The target was an ABC transporter ATP-binding protein from an unclassified Methanosarcina, possibly a single domain of it.

Target sequence: MIEVRNLSKSYGSTKAVNDISLSIGKGELFGLLGPNGSGKTTMIKMLTGQIKPTSGYLRVHGVDVLEDPIRVRELVGVVPEQETPPSFLTAEEYLYFVAKIQKMENYEKTCEKWFEFLDFRDQKNSLCKDLSRGTRQKLMFAQAFLHEPELAIIDEPLINLDPILPDRDFAFHKPL

Starting binder sequence: SKKKRRAYLAARTIWIKKFFKKKGLRARVEVYDDDVEVRLYIYVYEDDDDDDDPDLFVVHINPRIIQ

All structures and binding effects described here were predicted by computation, and none was measured in a laboratory.

## Variant 1: p.Val58Thr

The change p.Val58Thr was predicted to be neutral. Val58, on the binder's third strand, only grazed target Glu83 and Tyr94, and the similarly sized but polar threonine grazed Glu83 alone. Little seemed to depend on this side chain, and the starting design remained the incumbent.

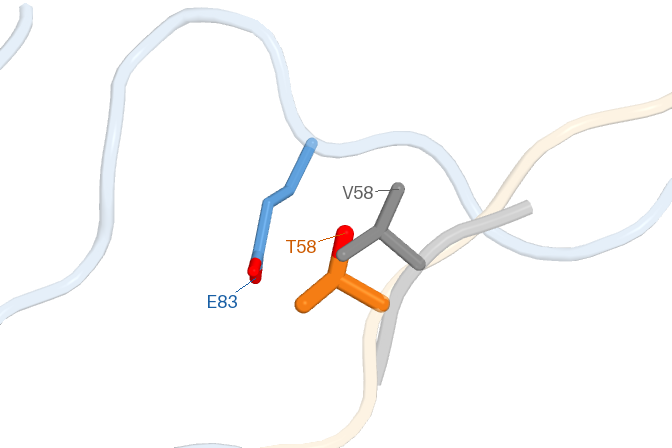
The p.Val58Thr site beside target Glu83, with the old side chain in gray, the new one in orange and target residues in blue. Dashes in these pictures mark polar contacts in a single prediction; a bond that most other predictions lack is treated as absent in the text.

## Variant 2: p.Arg12His + p.Val59Ile + p.Arg64Gln

With p.Arg12His + p.Val59Ile + p.Arg64Gln, the binder ranked worse and was not kept. In its first helix, Arg12 had hydrogen-bonded to the backbone of target Lys100, whereas histidine bonded to that of Ile101. On the third strand, Ile59 added target Phe97 to valine's contacts with Val98 and Ile101. In a loop, Gln64 lay against target Ile70 and Glu74 but lacked arginine's salt bridge to Glu74. Losing that charge pair may have hurt, though no change was isolated.

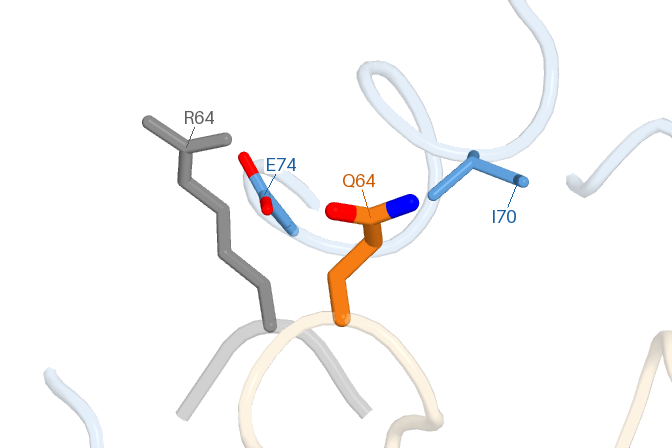
The p.Arg64Gln site with target Ile70 and Glu74.

## Variant 3: p.Phe57Ala + p.Ile61Glu + p.Ile65Phe

The combination p.Phe57Ala + p.Ile61Glu + p.Ile65Phe was predicted to be strongly deleterious and was dropped. No reliable pose emerged, so only the old contacts offered clues. On the binder's third strand, Phe57 had rested against target Pro86, Tyr94 and Phe97, a surface alanine could hardly cover. In the following loop, glutamate put a charge where Ile61 had met the nonpolar target Ile101, and a bulky ring replaced Ile65 beside target Gln102 and His147. Any of these could have contributed.

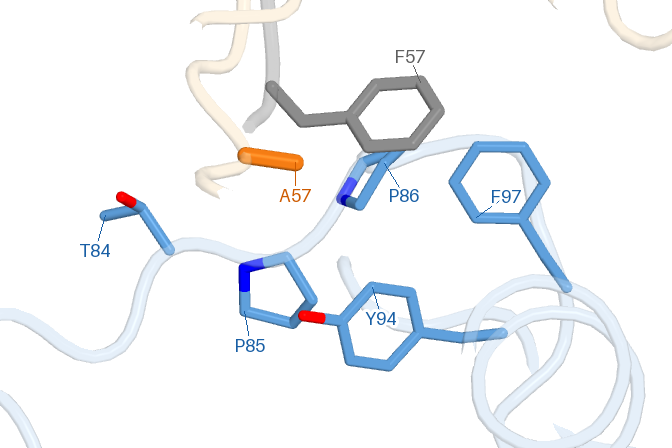
The p.Phe57Ala site with target Thr84, Pro85, Pro86, Tyr94 and Phe97.

## Variant 4: p.Leu40Pro + p.Phe57Met + p.Ile61Val

Introducing p.Leu40Pro + p.Phe57Met + p.Ile61Val was predicted to impair binding severely, leaving the placement uncertain and the incumbent unchanged. Binder Leu40 and Ile61 had both touched target Ile101. Proline, which lacks a backbone amide hydrogen, may have disrupted the second strand at position 40, while valine shortened the side chain at 61. Methionine kept position 57 hydrophobic but removed the ring next to the target's aromatic residues.

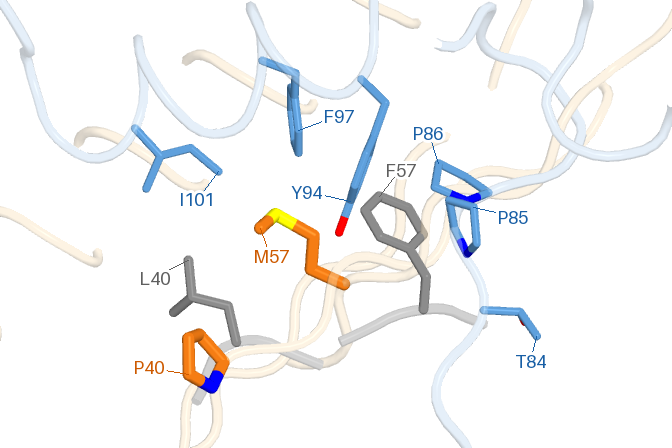
The p.Phe57Met and p.Leu40Pro sites, laid onto the earlier design's pose, with target Thr84, Pro85, Pro86, Tyr94, Phe97 and Ile101.

## Variant 5: p.Lys23Pro + p.Glu37Trp + p.Val59Ile

The variant p.Lys23Pro + p.Glu37Trp + p.Val59Ile ranked far worse and was discarded. Binder Lys23 had touched target Leu89 and formed a salt bridge with Glu93, while Glu37, on the second strand, had paired with target Arg73. Neither replacement could keep its charge pair, and proline may also have distorted the first helix. Without a dependable pose, these effects could not be separated from the extra bulk at binder position 59.

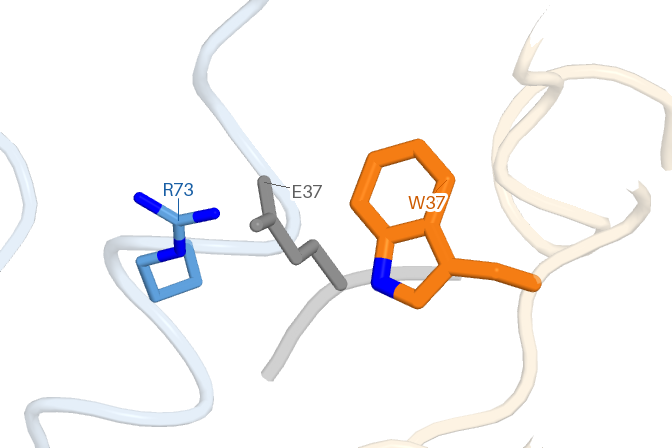
The p.Glu37Trp site, laid onto the earlier design's pose, with target Arg73.

## Variant 6: p.Asp55Glu

On its own, p.Asp55Glu was predicted to improve binding, and this variant became the incumbent. Asp55, on the binder's third strand, had hydrogen-bonded to the side chain and backbone of target Ser87 and touched Phe88. Glutamate preserved these interactions and also nestled against Pro86 and Ser87, so its extra methylene probably gave a closer fit to this target loop. Elsewhere, binder Phe20 moved from target Leu89 to Phe88, Val36 reached target Ile70, and Glu46 left Phe88.

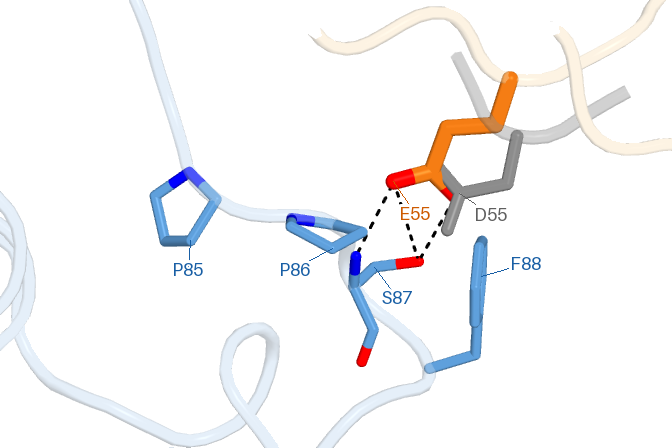
The p.Asp55Glu site with target Pro85, Pro86, Ser87 and Phe88.

## Variant 7: p.His60Pro

The ranking was essentially unchanged by p.His60Pro, which was not adopted at this point. His60, on the binder's third strand, had leaned on target Glu83 and hydrogen-bonded to it. Proline gave that up and only brushed target Gln102 and Gln143, suggesting that the bond had contributed little overall.

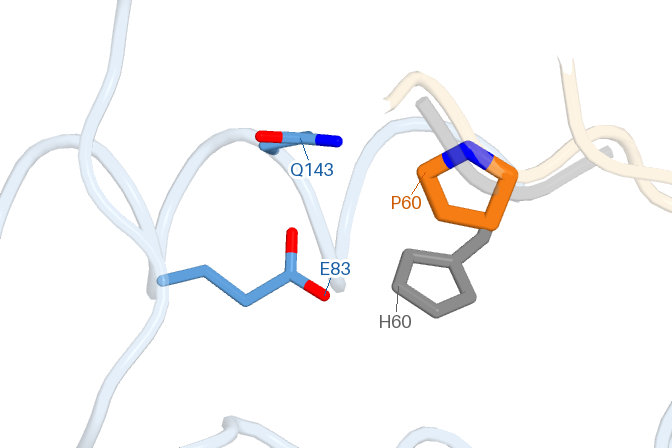
The p.His60Pro site with target Glu83 and Gln143.

## Variant 8: p.Phe19Lys

The change p.Phe19Lys was predicted to destabilize the complex greatly and was rejected. From the binder's first helix, Phe19 had covered target Leu89 and Phe97, and with lysine no credible pose was found. A flexible, charged side chain was probably a poor partner for this hydrophobic patch, particularly with the target's positive Lys100 nearby. Here the loss could be assigned to a single position.

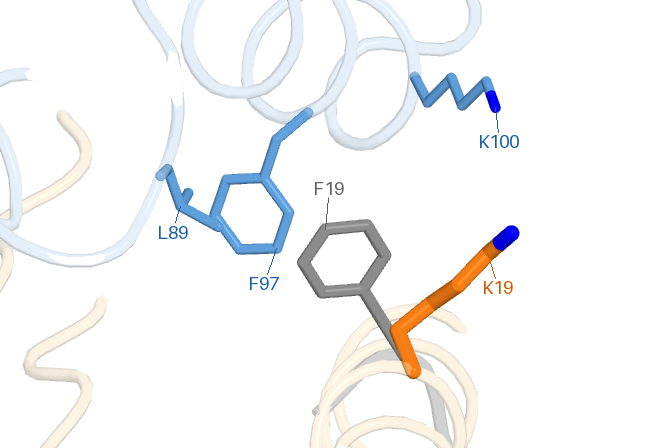
The p.Phe19Lys site, laid onto the earlier design's pose, with target Leu89, Phe97 and Lys100.

## Variant 9: p.Ile16Ser

For p.Ile16Ser the predicted effect was neutral, so the incumbent stayed. Ile16, one helical turn from binder Phe19, had contacted target Phe97 and Ile101, and the smaller serine retained only Phe97. New contacts may have compensated: binder Val59 reached Phe97, Tyr8 hydrogen-bonded to the backbone of target Lys103, and the backbone of His60 bonded to target Gln102.

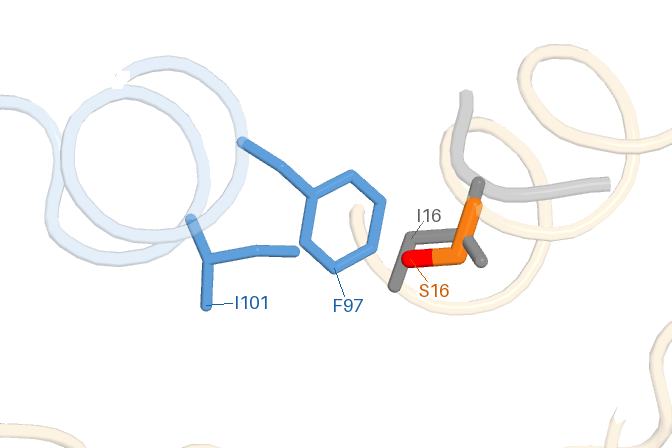
The p.Ile16Ser site with target Phe97 and Ile101.

## Variant 10: p.Ile66Leu

The binder carrying p.Ile66Leu ranked about level with the incumbent and did not replace it. Neither residue, in the loop near the binder's C-terminus, made lasting contact with the target. The salt bridge from binder Arg64 to target Glu74 also disappeared at no evident cost, which weakened it as an explanation for variant 2.

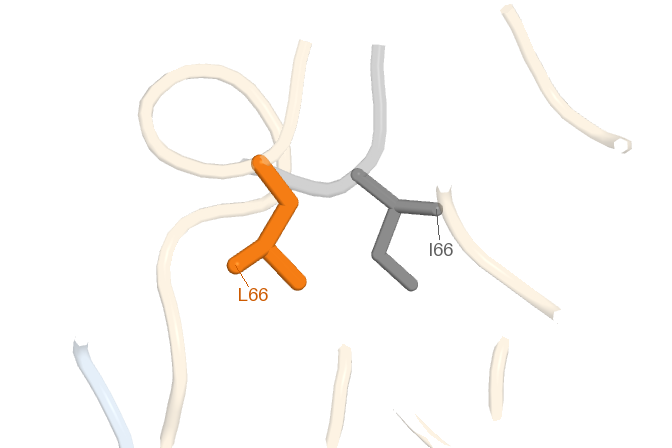
The p.Ile66Leu site, with no target residue close enough to be drawn.

## Variant 11: p.Arg12Trp + p.Glu37Trp + p.Ile65Leu

Together, p.Arg12Trp + p.Glu37Trp + p.Ile65Leu were predicted to impair binding greatly, and none was kept. Binder Trp12 lay across target Lys100, Ile101 and Lys103 but lacked arginine's hydrogen bond to the Lys100 backbone. Trp37 and Leu65 made no stable contact, where their predecessors had by then only skimmed target Gln50 and Gln102, respectively. Binder Tyr8 also lost its bond to the Ile101 backbone, and Phe20 and Val36 lost their newly gained contacts. The large rings may have disturbed the fit more widely.

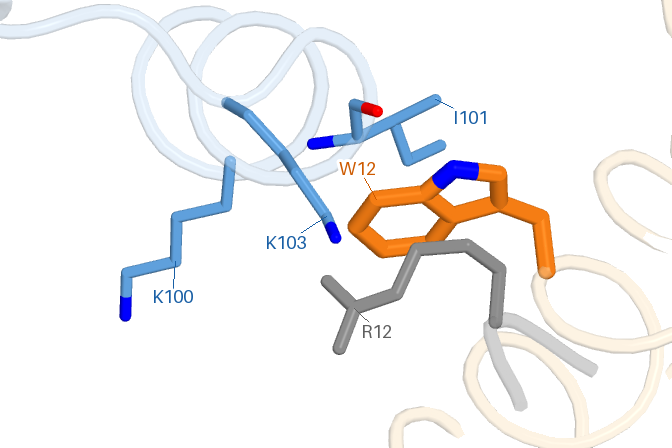
The p.Arg12Trp site with target Lys100, Ile101 and Lys103.

## Variant 12: p.Arg12Met + p.Val36Asp + p.His60Pro

The set p.Arg12Met + p.Val36Asp + p.His60Pro was predicted to be beneficial, and all three changes entered the incumbent. Binder Met12 kept the contact with target Ile101, giving up arginine's hydrogen bond but also removing a positive charge near target Lys103. In a binder loop, Val36 had touched target Ile70 and Arg73, whereas Asp36 touched Pro69 and hydrogen-bonded through its backbone to Arg73. The backbone of Pro60 bonded to target Gln102, replacing histidine's link to Glu83.

Binder Tyr8 and Asn62 also gained hydrogen bonds, to the target's Lys100 backbone and Glu74, respectively. Since p.His60Pro alone had been neutral, the gain probably required at least one of the other changes.

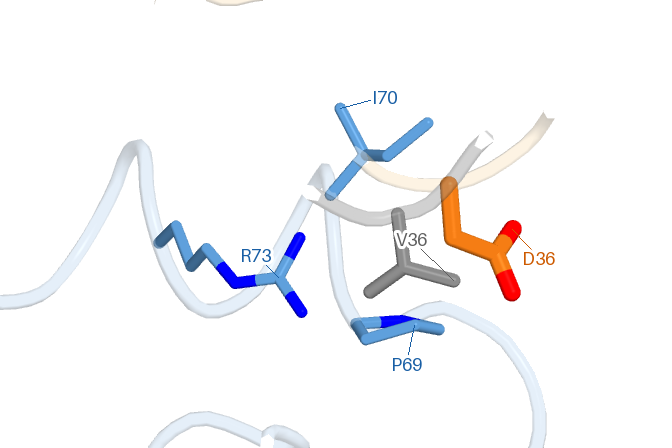
The p.Val36Asp site with target Pro69, Ile70 and Arg73.

## Variant 13: p.Glu37Tyr

With p.Glu37Tyr, the binder ranked far worse, and the incumbent was retained. Binder Glu37 had been only marginally in contact with target Arg73. Tyrosine pressed against Ile70, Arg71 and Glu74 on that target helix and hydrogen-bonded to the Ile70 backbone, but the pose shifted. Binder Asp36 traded its contacts with Pro69 and Arg73 for a salt bridge to Arg71. The added contacts apparently came at the expense of a better overall placement.

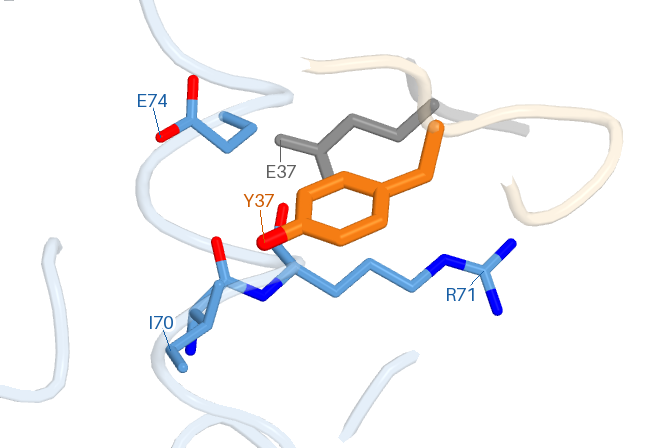
The p.Glu37Tyr site, with the old binder laid onto the new pose, beside target Ile70, Arg71 and Glu74.

## Variant 14: p.Leu56Glu

The change p.Leu56Glu was predicted to stabilize the complex and was carried forward. Neither leucine nor glutamate at this position on the binder's third strand touched the target consistently, so the contacts did not explain the gain. An effect on the binder's own fold or charge was possible.

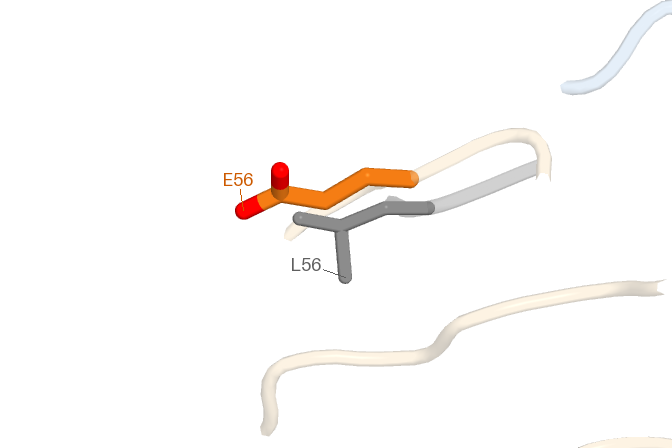
The p.Leu56Glu site, with no target residue near enough to be shown.

## Variant 15: p.Ile16Phe + p.Leu40Ala + p.Asn62Asp

The combination p.Ile16Phe + p.Leu40Ala + p.Asn62Asp was predicted to be highly deleterious, gave no trustworthy pose and was set aside. Phenylalanine may have crowded the space where binder Ile16 met target Phe97 and Ile101. Leu40 had scarcely reached Ile101, but alanine could have weakened the binder's own core. Aspartate placed a negative charge where the loop residue Asn62 had hydrogen-bonded to target Glu74, inviting repulsion. Their individual shares remained unknown.

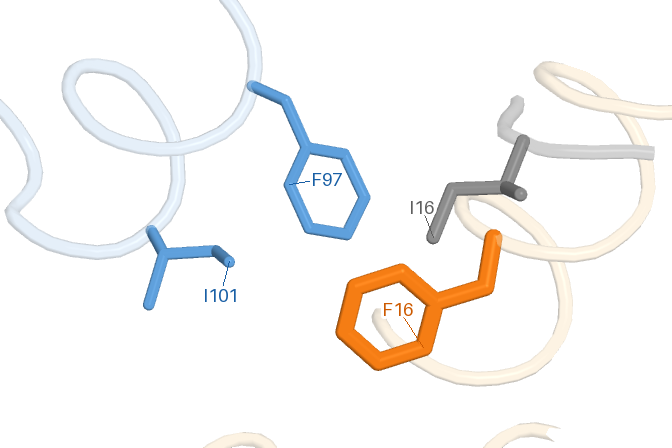
The p.Ile16Phe site with target Phe97 and Ile101.

## Final design

The best design was variant 14, carrying p.Arg12Met + p.Val36Asp + p.Asp55Glu + p.Leu56Glu + p.His60Pro. It ranked far better than the start, and its interface was predicted with confidence.

Final binder sequence: SKKKRRAYLAAMTIWIKKFFKKKGLRARVEVYDDDDEVRLYIYVYEDDDDDDDPEEFVVPINPRIIQ

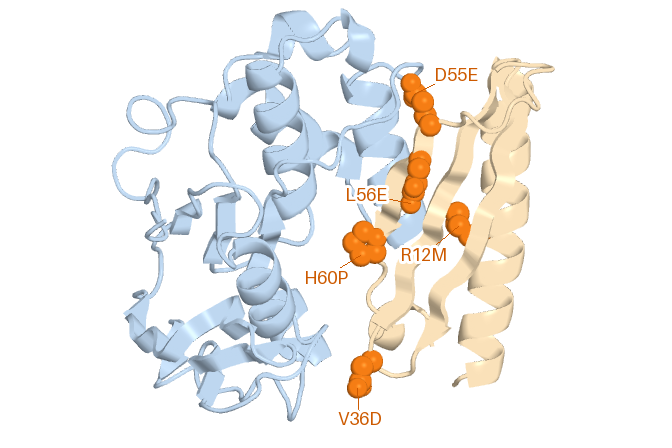
The whole final complex, with the target in pale blue, the binder in pale orange and side chains that differ from the start as orange spheres.

## What the predictions favored

The predictions favored hydrophobic cover over target Leu89, Phe97, Val98 and Ile101, supplied by binder Met12, Trp15, Ile16, Phe19, Phe20, Ile42, Phe57, Val59 and Ile61. The evidence was clearest for Phe19, where lysine alone was strongly disfavored. Phe57 was replaced only in combinations, both poor, while position 16 tolerated serine.

Around this core, the favored design had polar partners: binder Glu55, preferred to aspartate, at target Ser87; Lys23 at target Glu93; Tyr8 at the backbone of target Lys100 and Ile101; and the uncharged Asn62 at target Glu74. Met12, Asp36 and Pro60 were favored as a set, and Glu56 without any steady target contact.

The chief things to avoid were charge in the hydrophobic patch and a large aromatic residue at binder position 37, even one that added contacts. Proline at binder positions 23 or 40 was also suspect, though tested only alongside other changes.